Minibinder design review: a DUF3805 domain-containing protein from Bacteroidota

Target: MEKDNTQRFVSLYGFFAIEYPSHWKQETDESRQYIFSNEAGGSGVARIIVFDNEFLGEDAGVKMLEEVFNQNKEFNPSLLAAGKNRFVHFVKEHDVNSSNFTVYYWATAHSDKVVLITYMIQTSMKGMPMPETEKQQIEAMVASLEFMHDTAKHG

Starting binder: QIPPSDFRRILRKVFRRPFRTPDYEEFKKKLLKNSGGGGDEWTRLIIKRLIKFIFSFFDSYFLYLLSD

Predicted starting complex, target first:
């Protein structure tokens, strides 16, 4: 059992929270991309992005998530229930010149927002112990996702 | 094969390139400026274009990993 310490991250404006490995680095860039990586030899980088769609109403996120599934059908997306949320999950490979890169996608929705979580690695490392361990840790992060707006509704 | 520490550094550099949340906001503004109407059909069309923007732009970042 790889049950290690985790730490809680709360996004800017308090929209979401997730748990991630305590020894990983978390960064937020100037465009509010939330970046996570194991700097002790990690194979890739995880990223969380929130897309705001207030102008489309409160159910916009769900409708957008349906469209994520539809537009990415060629990648055989799956519908996952993980923790409190349902995700559209798929994998893409990008062949650029002599290099190939793998991106794992998890997309979910809450209210008028879509949240996209990605994990990027070099395809040549796919299946190796480190990126397989990282993927499992990211799957745990995905399952820990919590939208704080609902939790604070009676505050 | 790129060493992991270099790969992570390259990805962070790529992430700072133009496709970010502000680029999505600018696309939304342009889309809404050219769209008249409302209702369910308008919403469906807007959503299709937003999702296409997200995945078209997002995927193009891998090209920056190989730019000189």
């Amino acid at each position: 059992m790889e049950k290690d310490n985790t730490q809680r991250f709360v996004s800017l404006y308090g929209f979401f929270a997730i748990e991630y490995p305590s020894h990983w680095k978390q960064e937020t860039d100037e465009s509010r991309q939330y970046i996570f990586s194991n700097e002790a030899g990690g194979s890739g980088v995880a990223r969380i992005i929130v897309f705001d769609n207030e102008f489309l109403g409160e159910d916009a996120g769900v409708k957008m998530l349906e469209e994520v599934f539809n537009q990415n059908k060629e990648f055989n997306p799956s519908l996952l229930a993980a923790g409190k949320n349902r995700f559209v999950h798929f994998v893409k490979e990008h062949d650029v010149n002599s290099s190939n890169f793998t991106v794992y996608y998890w997309a979910t929705a809450h209210s008028d927002k879509v949240v996209l979580i990605t994990y990027m690695i070099q395809t040549s490392m796919k299946g190796m112990p480190m990126p397989e361990t990282e993927k499992q840790q990211i799957e745990a992060m995905v399952a820990s996702l919590e939208f704080m707006h609902d939790t604070a509704k009676h505050g | 094969q790129i060493p992991p520490s270099d790969f992570r550094r390259i990805l962070r550099k790529v992430f700072r390139r133009p496709f970010r949340t502000p680029d999505y906001e600018e696309f939304k503004k342009k889309l809404l400026k050219n769209s008249g109407g409302g209702g369910d059909e308008w919403t469906r069309l807007i959503i299709k274009r937003l999702i296409k923007f997200i995945f078209s732009f997002f995927d193009s970042y891998f090209l920056y990993l190989l730019s000189d």

All structures and binding outcomes here were predicted by computation, and none was measured.

1. The first design made Q1I+I2V+E25K+K28R in the starting binder, the initial template. Q1 grazed target S124, I2 packed against target Q122, E25 lay near the like-charged target D52, and K28 hydrogen-bonded to that residue's backbone. The replacements seemed to leave predicted affinity lower. R28 kept the bond, but V2 lost the packing and K25 approached target R32, so the charge reversal probably traded one repulsion for another.

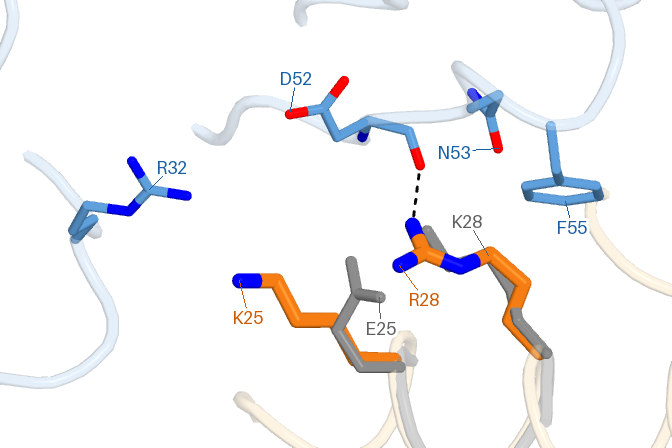
K28R and E25K near target R32, D52 and F55, with old side chains gray, new ones orange and target residues blue. Each close-up shows one of several predicted models, with close polar atoms joined by dashes; the discussion ignores those that don't recur across predictions.

2. F7Y+F55N+F58A+L65M changed F7 and L65, both against target F101, and F55 and F58, which shared target Y105 and L116. According to the model, binding likely fell sharply. No reliable pose emerged, though removing two neighboring aromatic rings from a hydrophobic patch was a plausible cause.

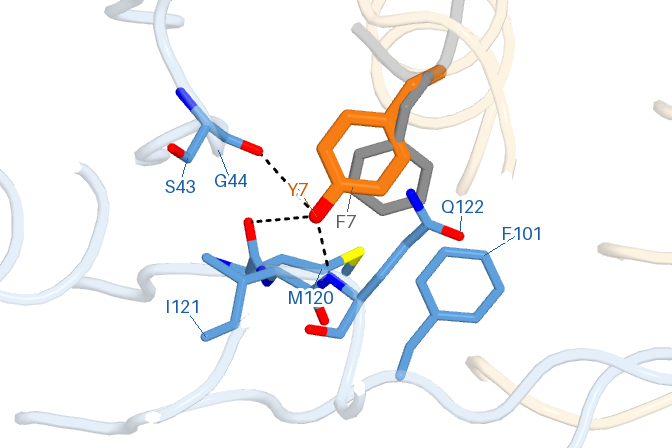
F7Y with target G44, F101, M120 and Q122.

3. Q1T+P4D+F55E+F58Y altered Q1 and P4, near target M125, and the same two helix 3 phenylalanines. With these made, binding was predicted to be much poorer. The binder could not be placed with confidence. A carboxylate may have been costly where F55 had met target V68 and F90.

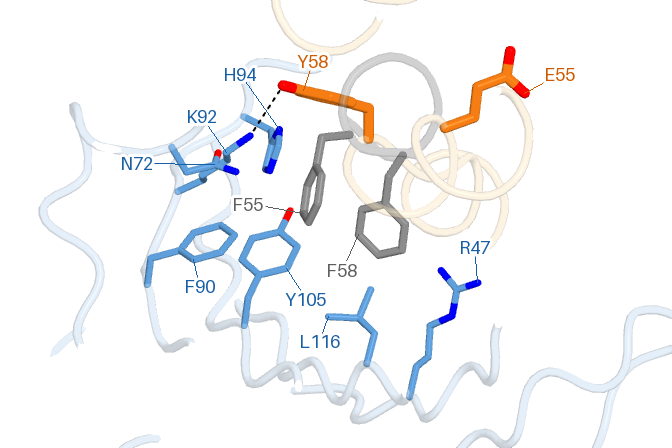
F58Y and F55E with target R47, F90, Y105 and L116.

4. In L11A+R12N+F58Y+L63F, L11 had packed against target V45 and M120, R12 had paired with target E27 and E39, F58 had covered target I49 and its neighbors, and L63 had skimmed target V96. Predicted binding was impaired. F63 gained broad packing around target H94 and F101, but A11 and N12 hardly reached the target, and Y58 left target Y105 and L116. Those losses apparently outweighed the gain.

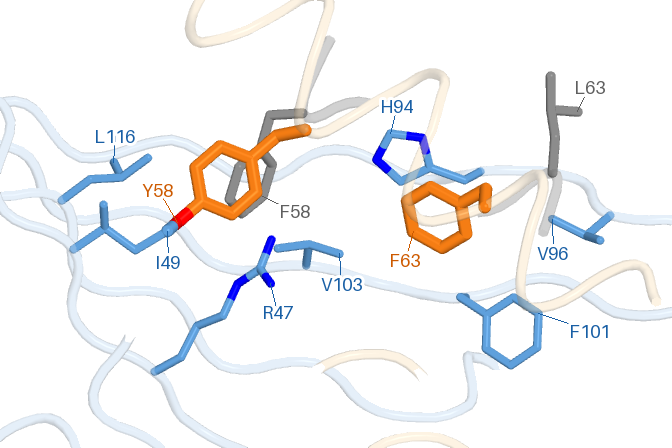
F58Y and L63F with target I49, H94, F101 and L116.

5. I51A+F55D+D59Q+L63K replaced four helix 3 residues: I51 against the target helix at M64 and V68, F55 beside it, D59 paired with target K92, and the peripheral L63. The main finding was a weaker predicted interaction. D55 took over the salt bridge, A51 retained only target E67, and Q59 and K63 contributed little. A relocated ion pair seemed a poor substitute for hydrophobic packing.

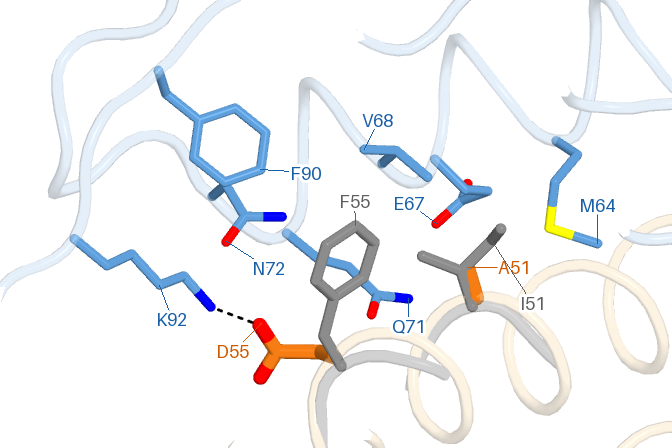
I51A and F55D with target M64, V68, F90 and K92.

6. I47T+K48A+K52L+L63M changed I47, against target K63, M64 and E67; K48 and K52, whose backbones bonded to target Q71; and L63 again. This appeared to leave predicted affinity far lower. Without a dependable pose the cause stayed unclear, although threonine would offer the target helix less nonpolar surface.

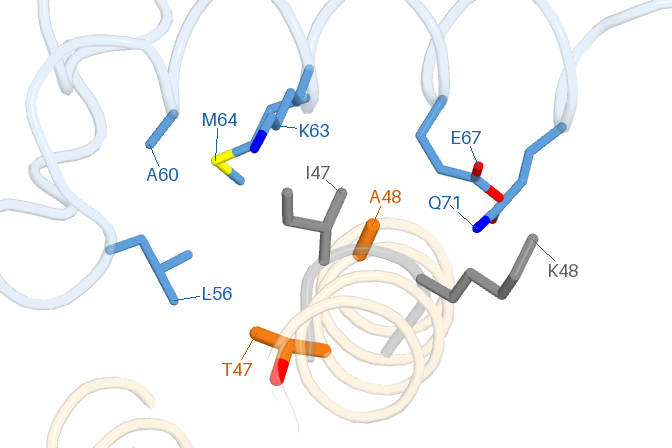
I47T and K48A near target M64, E67 and Q71, with the variant overlaid on the template's pose.

7. P4K+K28A+K48W+F58M replaced P4, K28 and K48, which touched target M125, D52 and E67 respectively, and the widely packed F58. The model indicated greatly diminished binding. K4 and W48 kept the old contacts, while A28 lost its hydrogen bond and M58 held only target I49. Helix 1 also lost contacts, so the damage was probably spread across the interface.

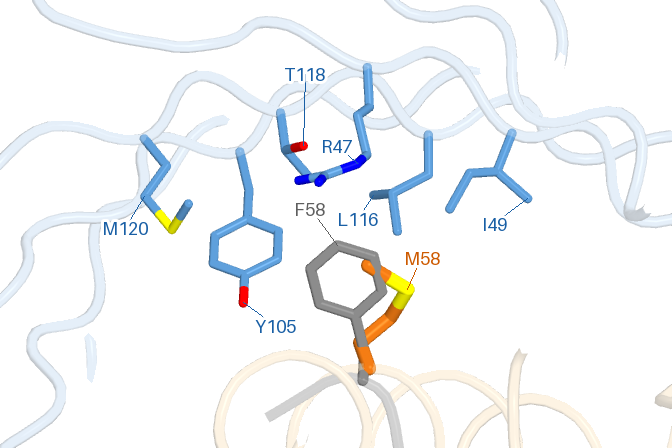
F58M with target R47, I49, Y105 and L116.

8. Q1N+Y24S+F55M+L65M changed the terminal Q1, Y24 against target F51, F55 against target V68 and F90, and L65 against target F101. With this set, binding was expected to be far poorer. N1 bonded to target S124 and M65 kept its partner, but S24 lost its packing, M55 made only glancing contacts, and D59 lost its salt bridge. Hydrophobicity alone seemed insufficient at position 55.

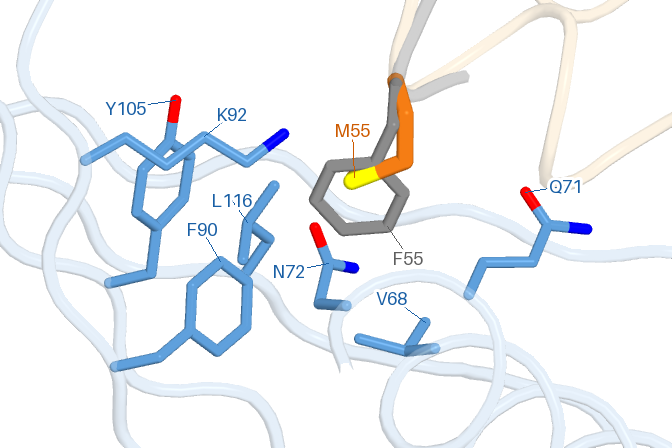
F55M with target V68, F90, K92 and Y105.

9. F15I+L50Y+I51L+L66S altered F15, lying across target I35, V45 and R47; L50 and I51, against target M64; and L66, against target V96. Modelled binding was severely impaired. No trustworthy pose was found, so no single replacement could be blamed.

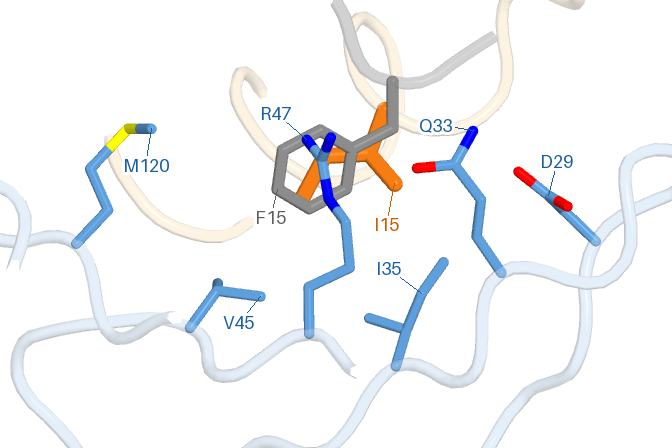
F15I with target I35, V45, R47 and M120.

10. F15Y+F58L+F62P+L65V changed F15 and F58, both touching target R47, and F62 and L65, both touching target F101. The key result was a stronger predicted interaction, and this design became the template. Y15 kept most of the old ring's contacts, L58 retained target Y105 and L116, P62 met target H94, F101 and M120, and V65 stayed on target F101. Smaller side chains may have let helix 3 settle better, but the contacts did not clearly explain the gain.

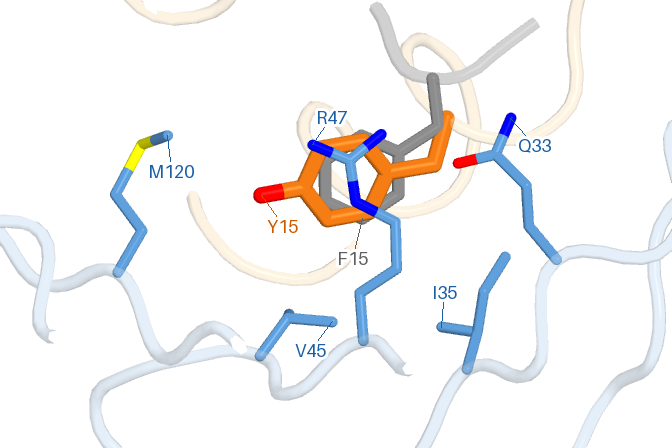
F15Y with target Q33, I35, V45 and R47.

11. R12K+P18S+I51V+Y61V replaced R12, paired with target E27 and E39; P18, with no lasting contact; I51, on the target helix; and Y61, against target R47. Predicted affinity appeared higher, and all four were carried into the new template. K12 kept both salt bridges, bonded to target S37 and packed against target I35 and V45. V51 kept every partner, V61 met target M120, S18 remained free, and D40 gained a salt bridge to target K63. Better fit at several sites probably contributed.

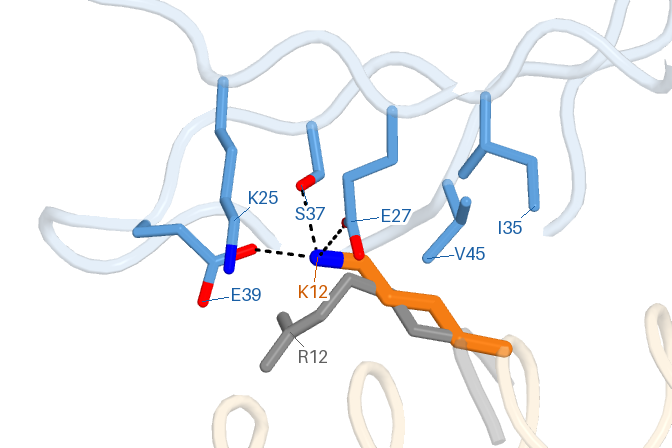
R12K with target E27, I35, S37, E39 and V45.

12. I2L+R16K+Y24R+L58A changed I2, against target Q122; R16, paired with target E27; Y24, touching target F51, D52 and N53; and L58, now only lightly engaged. By the model's account, binding likely diminished. K16 kept the salt bridge, but L2 lost its packing and A58 barely reached the target. R24 found other hydrogen bonds while approaching target R32, a possible source of repulsion.

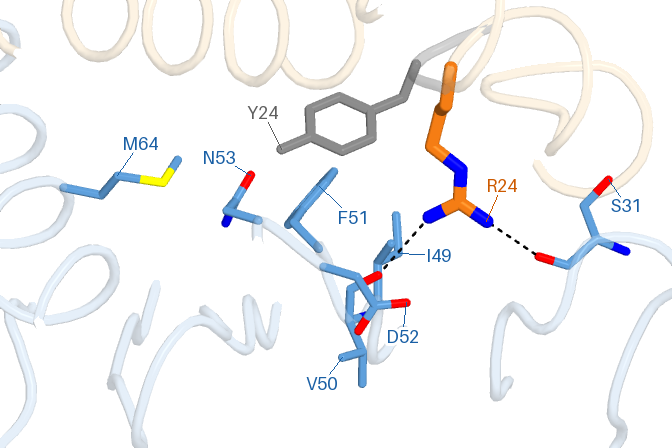
Y24R with target S31, V50, F51, D52 and N53.

13. Q1N+T21E+F27K+T43V replaced Q1, bonded to target S124; T21, bonded to target S31; F27, with no consistent contact; and T43, against target L56. With these made, binding was predicted to be comparable, and the template stayed. N1 and V43 kept their partners and K27 stayed free. E21 paired with target R32 but neared target D52, so attraction and repulsion may have cancelled.

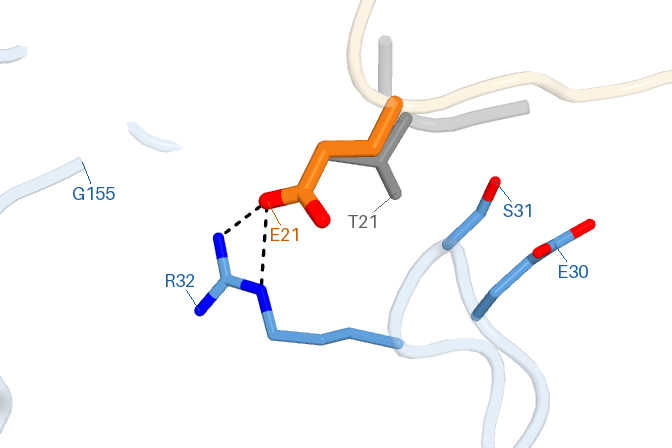
T21E with target E30, S31 and R32.

14. F7Y+L11F+R44Q+I47V changed F7 and L11, both against target M120; R44, paired with target E66; and I47, spanning target A60 to E67. Predicted binding was heavily impaired. F11 took over much of F7's site, leaving Y7 with only target Q122, which suggested crowding or a poorly tolerated hydroxyl. Q44 lost contact, V47 no longer reached target A60, and D40 lost its salt bridge.

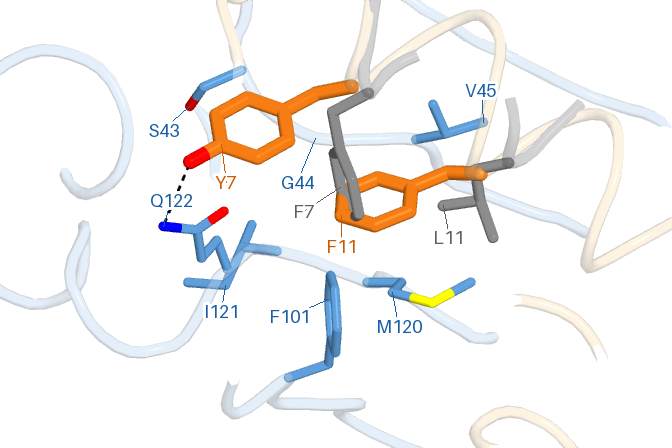
F7Y and L11F with target G44, F101, M120 and Q122.

15. P4Q+Y15D+Y24V+L58Y replaced P4, against target M125; Y15, across target V45 and R47; Y24, against target F51; and L58, near target Y105. What mattered was a much weaker predicted interaction. Q4 added hydrogen bonds and D15 paired with target R47, but D15 lost the ring's packing and V24 its hydrogen bonds. Y58 again reached toward target F51. New polar contacts apparently could not offset these changes.

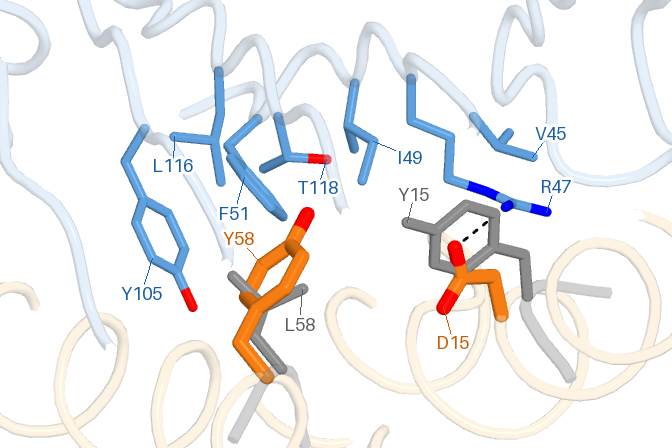
Y15D and L58Y with target V45, R47, I49 and F51.

16. F19H+K52E+L63I+V65I changed F19, against target I49 and F51; K52, backbone-bonded to target Q71; and L63 and V65, against target V96 and F101 respectively. Predicted affinity seemed to stay where it was, as did the template. H19 lost contact and I63 loosened, while E52 and I65 kept their partners. The F19 packing therefore looked dispensable, and the bond at position 52 needed no particular side chain.

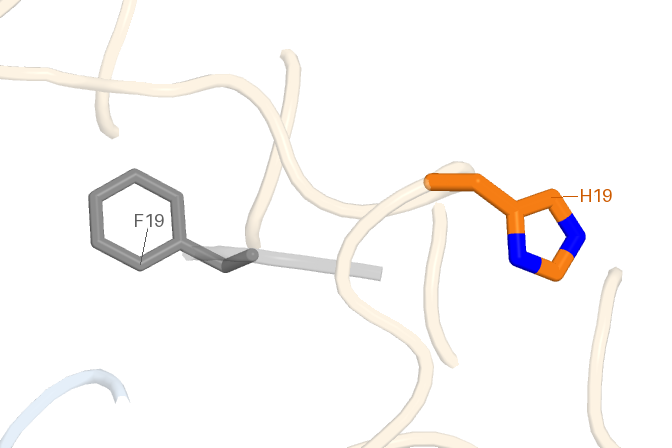
F19H, with the previous binder overlaid on the new pose and no target residue near enough to draw.

Design 11 was the best overall, with a confidently modelled interface and far better predicted binding than the start. It carried R12K+F15Y+P18S+I51V+F58L+Y61V+F62P+L65V.

Final binder: QIPPSDFRRILKKVYRRSFRTPDYEEFKKKLLKNSGGGGDEWTRLIIKRLVKFIFSFLDSVPLYVLSD

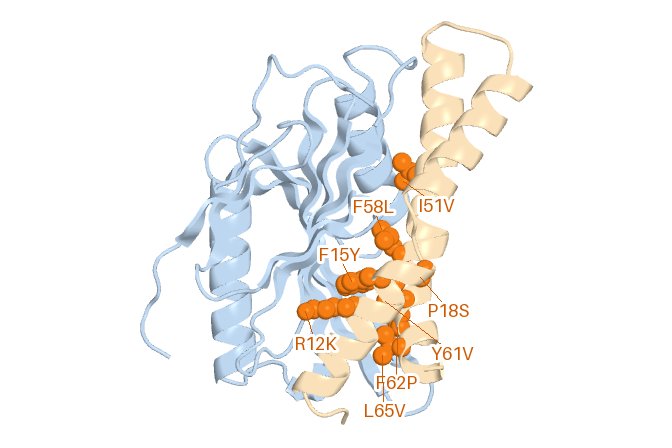
The final complex, with the target pale blue, the binder pale orange and side chains changed from the start as orange spheres.

Because replacements always came in groups, preferences at single positions remained inferences. In helix 1, the predictions favored F7 and L11 against target V45, F101 and M120, an aromatic ring at 15 over target R47, and positive side chains at 8, 12 and 16 facing target E27 and E39. In helix 2, they favored Y24, which combined packing on target F51 with hydrogen bonds.

In helix 3, they favored branched hydrophobic residues at 47 and 51 against the target helix, F55 against target V68 and F90, D59 beside target K92, leucine at 58, and compact nonpolar residues at 61, 62 and 65. Positions 1, 19, 21, 27 and 43 looked more tolerant.

The changes to avoid were replacing F55, putting tyrosine at 7, putting alanine or tyrosine at 58, and trading hydrophobic packing for a salt bridge. Every design that did so was predicted to bind less well than its template.